# A nanobody against a bacterial repeat domain

How can a binder grip a surface where small hydrophobic side chains lie among serines, charged groups and exposed backbone? It must cover the greasy parts while finding partners for the polar groups it takes away from water. Such a site lies on a bacterial repeat domain-containing protein from unclassified Gemmatimonadota, and the binder here is a nanobody. All structures and effects below come from a structural model and are plausible predictions that no experiment has checked.

Target sequence: MSFRVSFPVTLVRASDTAAVIQVDGASYRVYRNVLNQGTSHTVSVADTQYTAAGRTRQRFVSWSDGLARTHGFTAGATPDTLIVTLARAHQLSYVATSGGTIAASDTSGSFLAEATPVTLTANDTSSVRAFVSWAGDTVSKSLSITLRMNRPYAVRAVFLAPIAASAVVSEILGGTGLTTQERGDLDQLGNANGRFDLGDFLAWVDATGAPLTAEQRAAVQALRAKGAAR

Starting nanobody: QVQLVESGGGLVQAGGSLRLSCAASGFTTSFQYMAWYRQAPGKEREWVAAIFLNVGRIKYADSVKGRFTISRDNAKNTVYLQMNSLKPEDTAVYYCYVYGDGHYWGQGTQVTVSA

Folding the sequences together gives this model.
């Protein structure tokens, strides 16, 4: 015998490696092995699985060899690479704060196919509150935003009553300037963490262009230097 | 001292026009919201139109939409209400309201629309 025999590395994965596949009953994100020629093996993938902490849905479309979702192969008799194509859909969630509503261009479900364009439009419903900004996974002052569903999105349309700048500054500096409603409203404009903090204050300045006096700016800057909230 | 001075009210025939003005003075801070309200005899005060200065939005009550226009002159801290196609139902005392560091009301100006 004067020839050399080498075995290729068997590679099995999904098109999106956040998803898992099965080889011989065990789960892998990426399977790599050198298999003995002539041995029989099984590949499989769940028809539906969820990635991104449940916010992306993955559904079976096809294997690169064109065979069934669960099928066998013989090492050395089939291609050394098997890639499964999974169709992705991403969760879209949205809520309007008090004072308005949201109209969506696609209301077919909470999961939308990847790359689907969705337009969200904020509509005023109050005489004393006005749209200020989108917040969450997208920040925008435009009444309409278009999301390309290439990832999950959670967004808020924020509507505010006018709030005196002195009241907001008093509150962030440790005083009492805001009502419970106003604190909650500004938190929704900002980071939505359940309390009014510097992040919410800065979001309010950005959204409204509320000018601070030099004295107010210096006081807020001193608070940032001390690590806030104390 | 903060002062709101309203002008432009009067008597007009139905179909006519009036322009109300509200000049604000004595403020040390930027306005956040400027609005017009009205009160007809025997009725509650009702909101008519507003400028949300903090976000640059303008809003109207359904009863005046398309007929009334609110505007402002940034240099003068003055808000206007242009009232076109006036109806007898528009007869009321019109009040200027401004929100900045506090809540401020004008004394009102009478608008009377005769049939």

Numbering runs sequentially along each chain, without an antibody scheme. Every residue mentioned from 124 upward belongs to the target, and the rest to the nanobody. Each mutant is built on, and compared with, the best design so far.

## Tyr33 and the outlying polar contacts

Y33H/D101S is predicted to diminish binding sharply. In the starting design, CDR1's Tyr33 rests against the target's Pro162, while CDR3's Asp101 hydrogen-bonds to Ser166. Histidine offers proline a smaller, more polar ring, and serine lacks aspartate's charge. The model cannot place this mutant reliably, and either swap could be responsible.

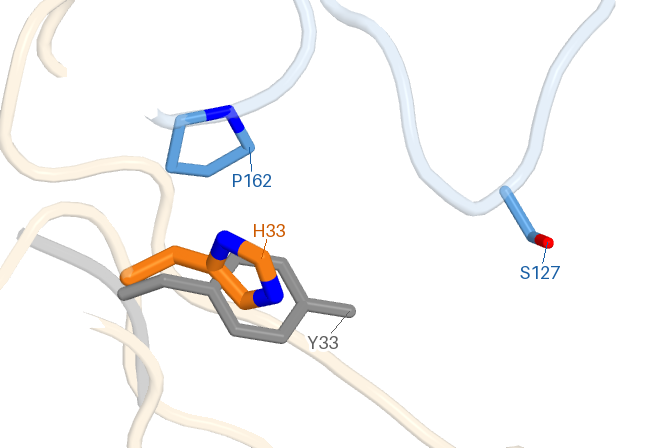
Y33H near target Ser127 and Pro162, overlaid on the earlier pose, with the old side chain gray, the new one orange and target residues blue. These views use one predicted model apiece and draw its polar contacts as dashes; only those that persist from model to model count as bonds in the text.

Y33L/R57K also brings a large predicted drop in binding, with no dependable placement. CDR2's Arg57 normally forms a salt bridge with the target's Asp124 and lies against Leu143. Lysine keeps the charge but not the broad guanidinium group, while leucine gives up Tyr33's flat face. Shape may matter at either position.

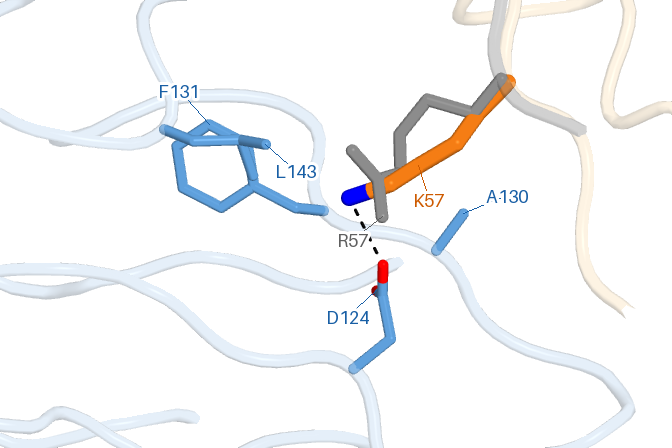
R57K with target Asp124, Ala130, Phe131 and Leu143.

## CDR3 along the target's Pro162 loop

Y99F/H103D is predicted to boost binding. Phe99 covers Pro162, Ile163 and Ala164 as tyrosine did, but gives up the hydrogen bond to the Ala164 backbone, suggesting that the ring matters more than the hydroxyl. Position 103 has no lasting contact before or after. Elsewhere, Tyr33 gains a hydrogen bond to the Ser127 backbone, Asp101 bonds to the backbone of Ala165 and Ser166, and Phe52 leaves Pro162. Both swaps carry forward, with their shares of the gain unknown.

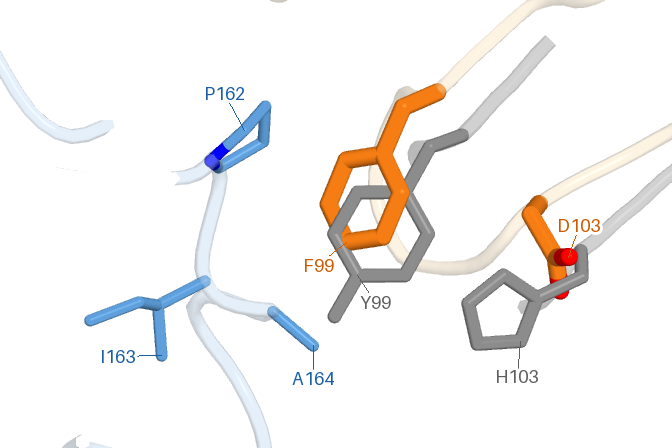
Y99F/H103D with target Pro162, Ile163 and Ala164.

## CDR2 around the target's Asp124

With R57F/K59G, predicted binding diminishes steeply and the docking becomes uncertain. Lys59 had touched Asp124 and hydrogen-bonded to the backbone of Ser126 and Arg129. Removing it along with Arg57 strips away both positive charges beside the target's carboxylate, a likely reason for the loss.

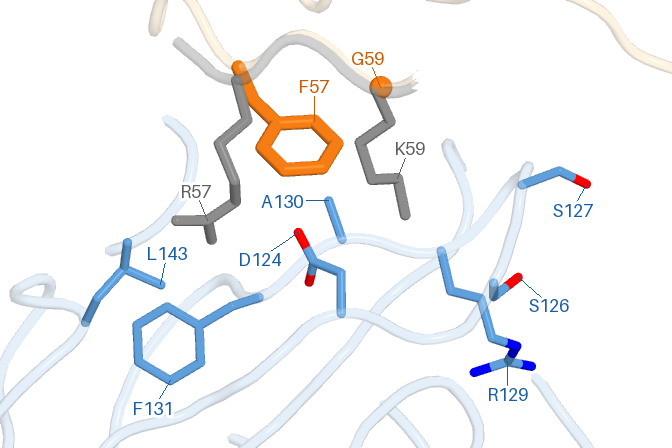
R57F/K59G overlaid on the earlier pose, near target Asp124, Ser126, Ser127, Arg129 and Leu143.

R57H/D101S is likewise expected to diminish binding greatly, and yields no trustworthy complex. Histidine is short and mostly neutral, a poor substitute in the Asp124 salt bridge. Serine may also be unable to maintain Asp101's bonds to Ala165 and Ser166.

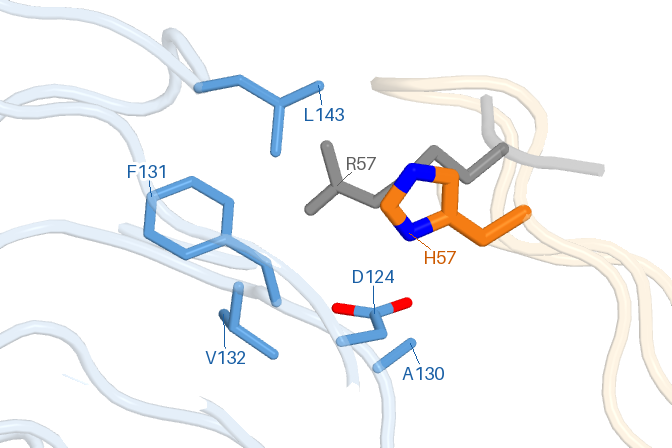
R57H with target Asp124, Ala130, Phe131, Val132 and Leu143.

## CDR3 and the neighboring aromatic residues

For F99H/D101G, the model predicts greatly diminished binding and cannot settle on an arrangement. A polar ring replaces the phenyl lying over Pro162, Ile163 and Ala164, and glycine removes the carboxylate beside Ser166. Both of CDR3's holds on the target are altered together.

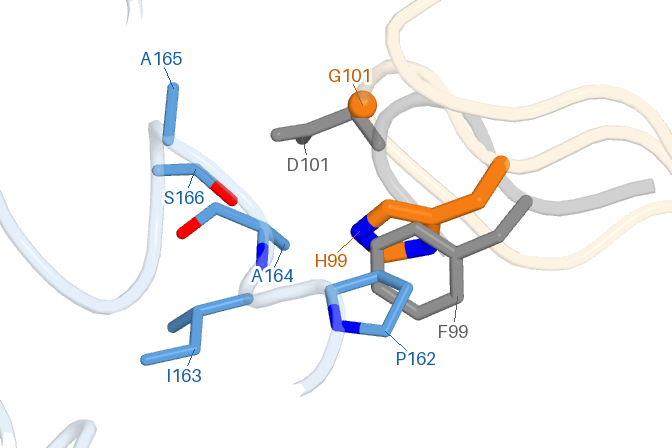
F99H/D101G along target Pro162 through Ser166.

L53A/G100A gives a predicted boost in binding. Neither position touches the target consistently, before or after, but Lys59 now forms a salt bridge with Asp124. Alanine may restrain CDR3 more than glycine does, though the contacts do not explain how either swap helps. Both join the best design so far.

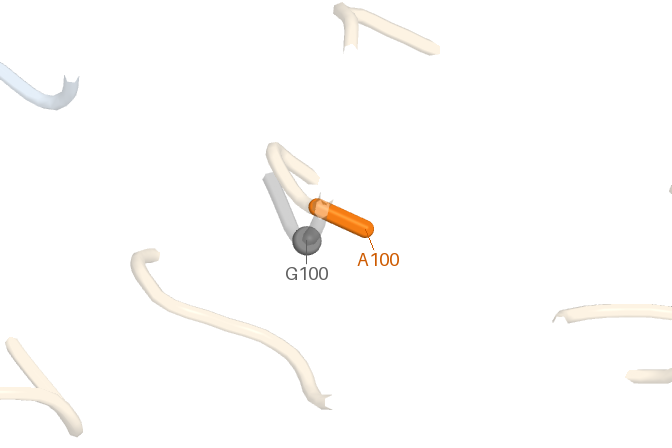
G100A, with no target residue close enough to be drawn.

Y33Q/D101W is predicted to diminish binding severely, leaving the complex poorly defined. Tyr33 had lain against Val128 and Pro162 while bonding to the Ser127 backbone. Glutamine can hydrogen-bond but has no aromatic face, and tryptophan puts a bulky ring where Asp101 made polar contacts.

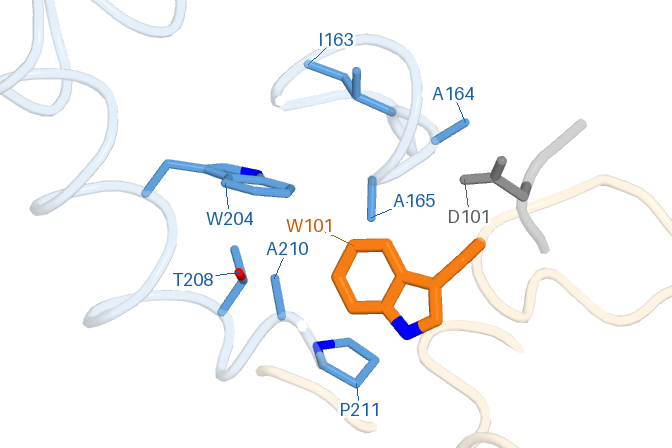
D101W near target Ile163, Ala164, Ala165, Trp204 and Thr208.

After F52L/D101R, modelled binding is much diminished, again without a reliable placement. CDR2's Phe52 had covered Val128, Arg129 and Ala130, a stretch that leucine may fill less well. Arginine reverses the charge at position 101 and cannot accept hydrogen bonds as aspartate does.

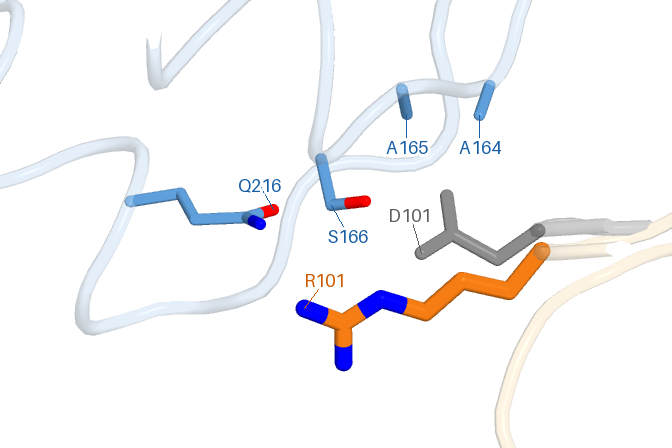
D101R overlaid on the earlier pose, near target Ala164, Ala165, Ser166 and Gln216.

## CDR1 and CDR2 across the site

S30P/R57Y is predicted to diminish binding. Pro30 settles against the target's Pro211, which serine only grazed. Tyr57 meets Ala130 and hydrogen-bonds to the Phe131 backbone, but arginine's salt bridge to Asp124 and its contact with Leu143 are gone. The new contacts apparently do not repay that loss.

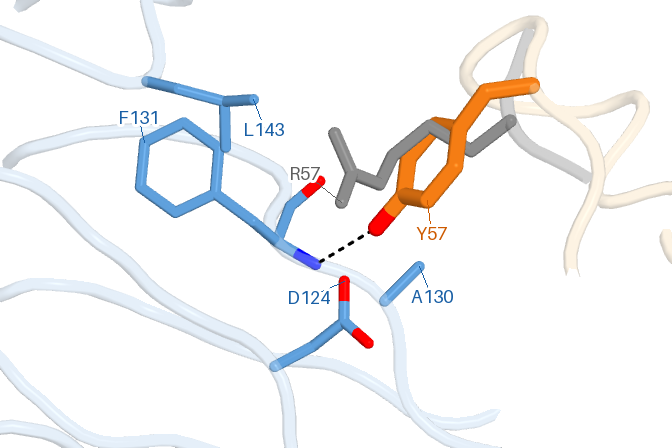
R57Y with target Asp124, Ala130, Phe131 and Leu143.

Y33F/G102H diminishes predicted binding by a wide margin, and no convincing complex emerges. Phenylalanine keeps the ring that met Val128 and Pro162 but lacks a hydroxyl to offer the Ser127 backbone. Gly102 had no steady contact, yet replacing a glycine can distort a loop, so the hydroxyl's importance remains unproven.

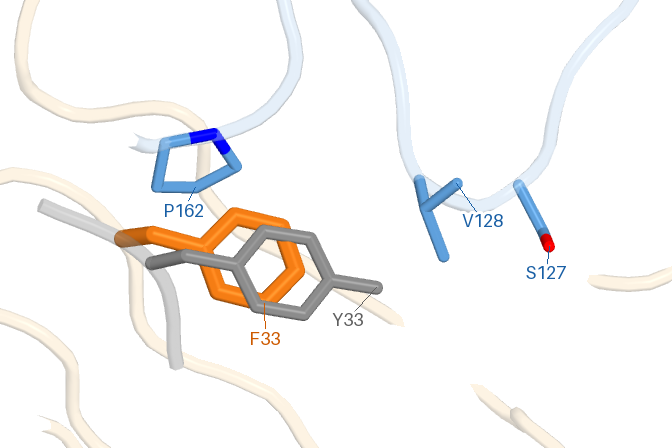
Y33F with target Ser127, Val128 and Pro162.

Q32Y/N54H is expected to diminish binding. Gln32's hydrogen bond to the Ile163 backbone gives way to a tyrosine that lies against Ala164 and Ala165 and bonds to the latter's backbone. Whereas Asn54 only brushed Thr208, His54 bonds to the Leu160 backbone and touches Ala161 and Pro162. Phe52 gains contact with Ser127, but Asp101 loses its hydrogen bonds to Ala165 and Ser166, perhaps displaced by Tyr32.

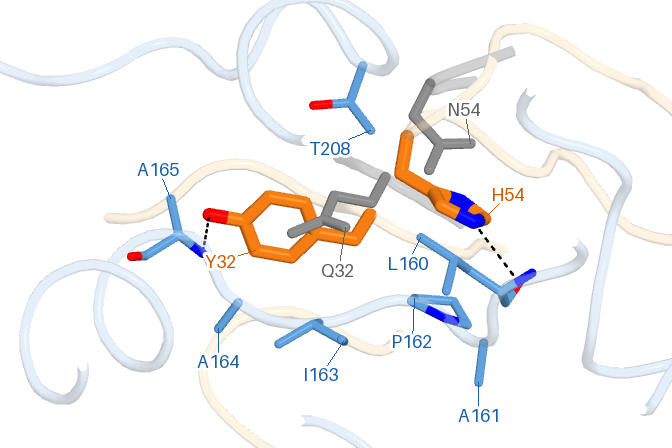
Q32Y/N54H with target Leu160 through Ala165 and Thr208.

The prediction for F52Y/R57G is heavily diminished binding, with no firm position on the target. Glycine cannot replace Arg57's contacts with Asp124 and Leu143, and tyrosine adds a hydroxyl to the ring covering Val128, Arg129 and Ala130. The missing arginine could account for much of this, so the hydroxyl cannot be judged separately.

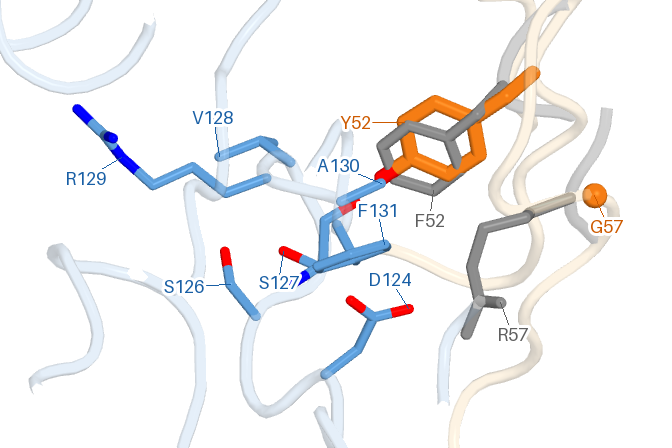
F52Y/R57G overlaid on the earlier pose, near target Asp124 and Ser126 through Phe131.

S30D/N54F is predicted to boost binding. Asp30, like serine, only skims Pro211. Phe54 trades asparagine's faint contact with Thr208 for a seat against Val132, Leu160 and Pro162. Phe52 also reaches Ser127, and Arg57 now touches Phe131 and bonds to its backbone. Covering the hydrophobic patch is the likeliest explanation, although N54F is not tested alone. Both swaps are kept.

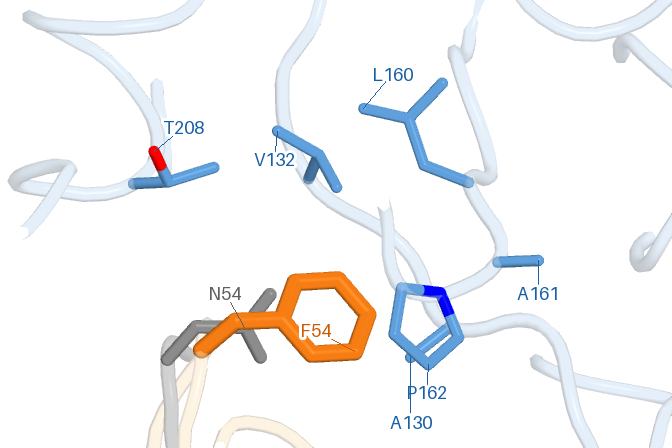
N54F with target Ala130, Val132, Leu160, Ala161, Pro162 and Thr208.

## What this target wants

The best design overall carries S30D/L53A/N54F/Y99F/G100A/H103D. It is predicted to bind far better than the starting nanobody, with moderate confidence in the modelled interface.

Final nanobody: QVQLVESGGGLVQAGGSLRLSCAASGFTTDFQYMAWYRQAPGKEREWVAAIFAFVGRIKYADSVKGRFTISRDNAKNTVYLQMNSLKPEDTAVYYCYVFADGDYWGQGTQVTVSA

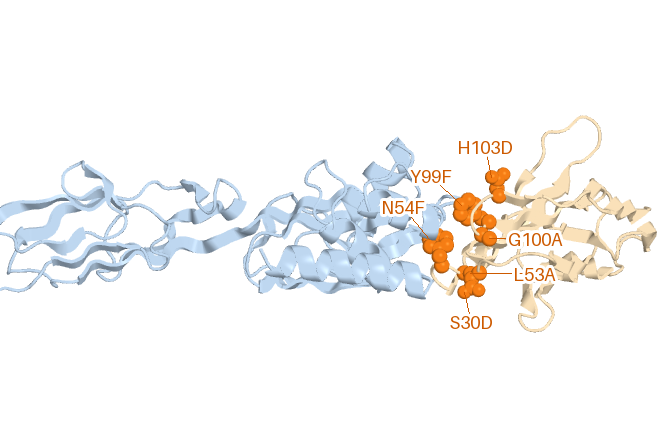
The final complex, with the target pale blue, the nanobody pale orange and side chains that differ from the start as orange spheres.

The predictions favor aromatic rings around the target's Pro162: Tyr33, which also bonds to the Ser127 backbone, Phe54 toward Val132 and Leu160, and Phe99 along Ile163 and Ala164. Phe52 covers Ser127 through Ala130, with Trp47 beside Ser127 and Val55 against Val132. They also favor long, positive side chains facing Asp124, namely Arg57 and Lys59, and a polar Gln32 for the Ile163 backbone.

Because swaps come in pairs, the cautions are provisional. Every mutant that replaces Tyr33, Phe52 or Arg57 fares worse in the model, even with similar chemistry. So does every mutant replacing Asp101, although it is not among the final model's steady contacts. The predictions favor leaving these residues alone, and avoiding added bulk that costs an existing salt bridge or hydrogen-bond network.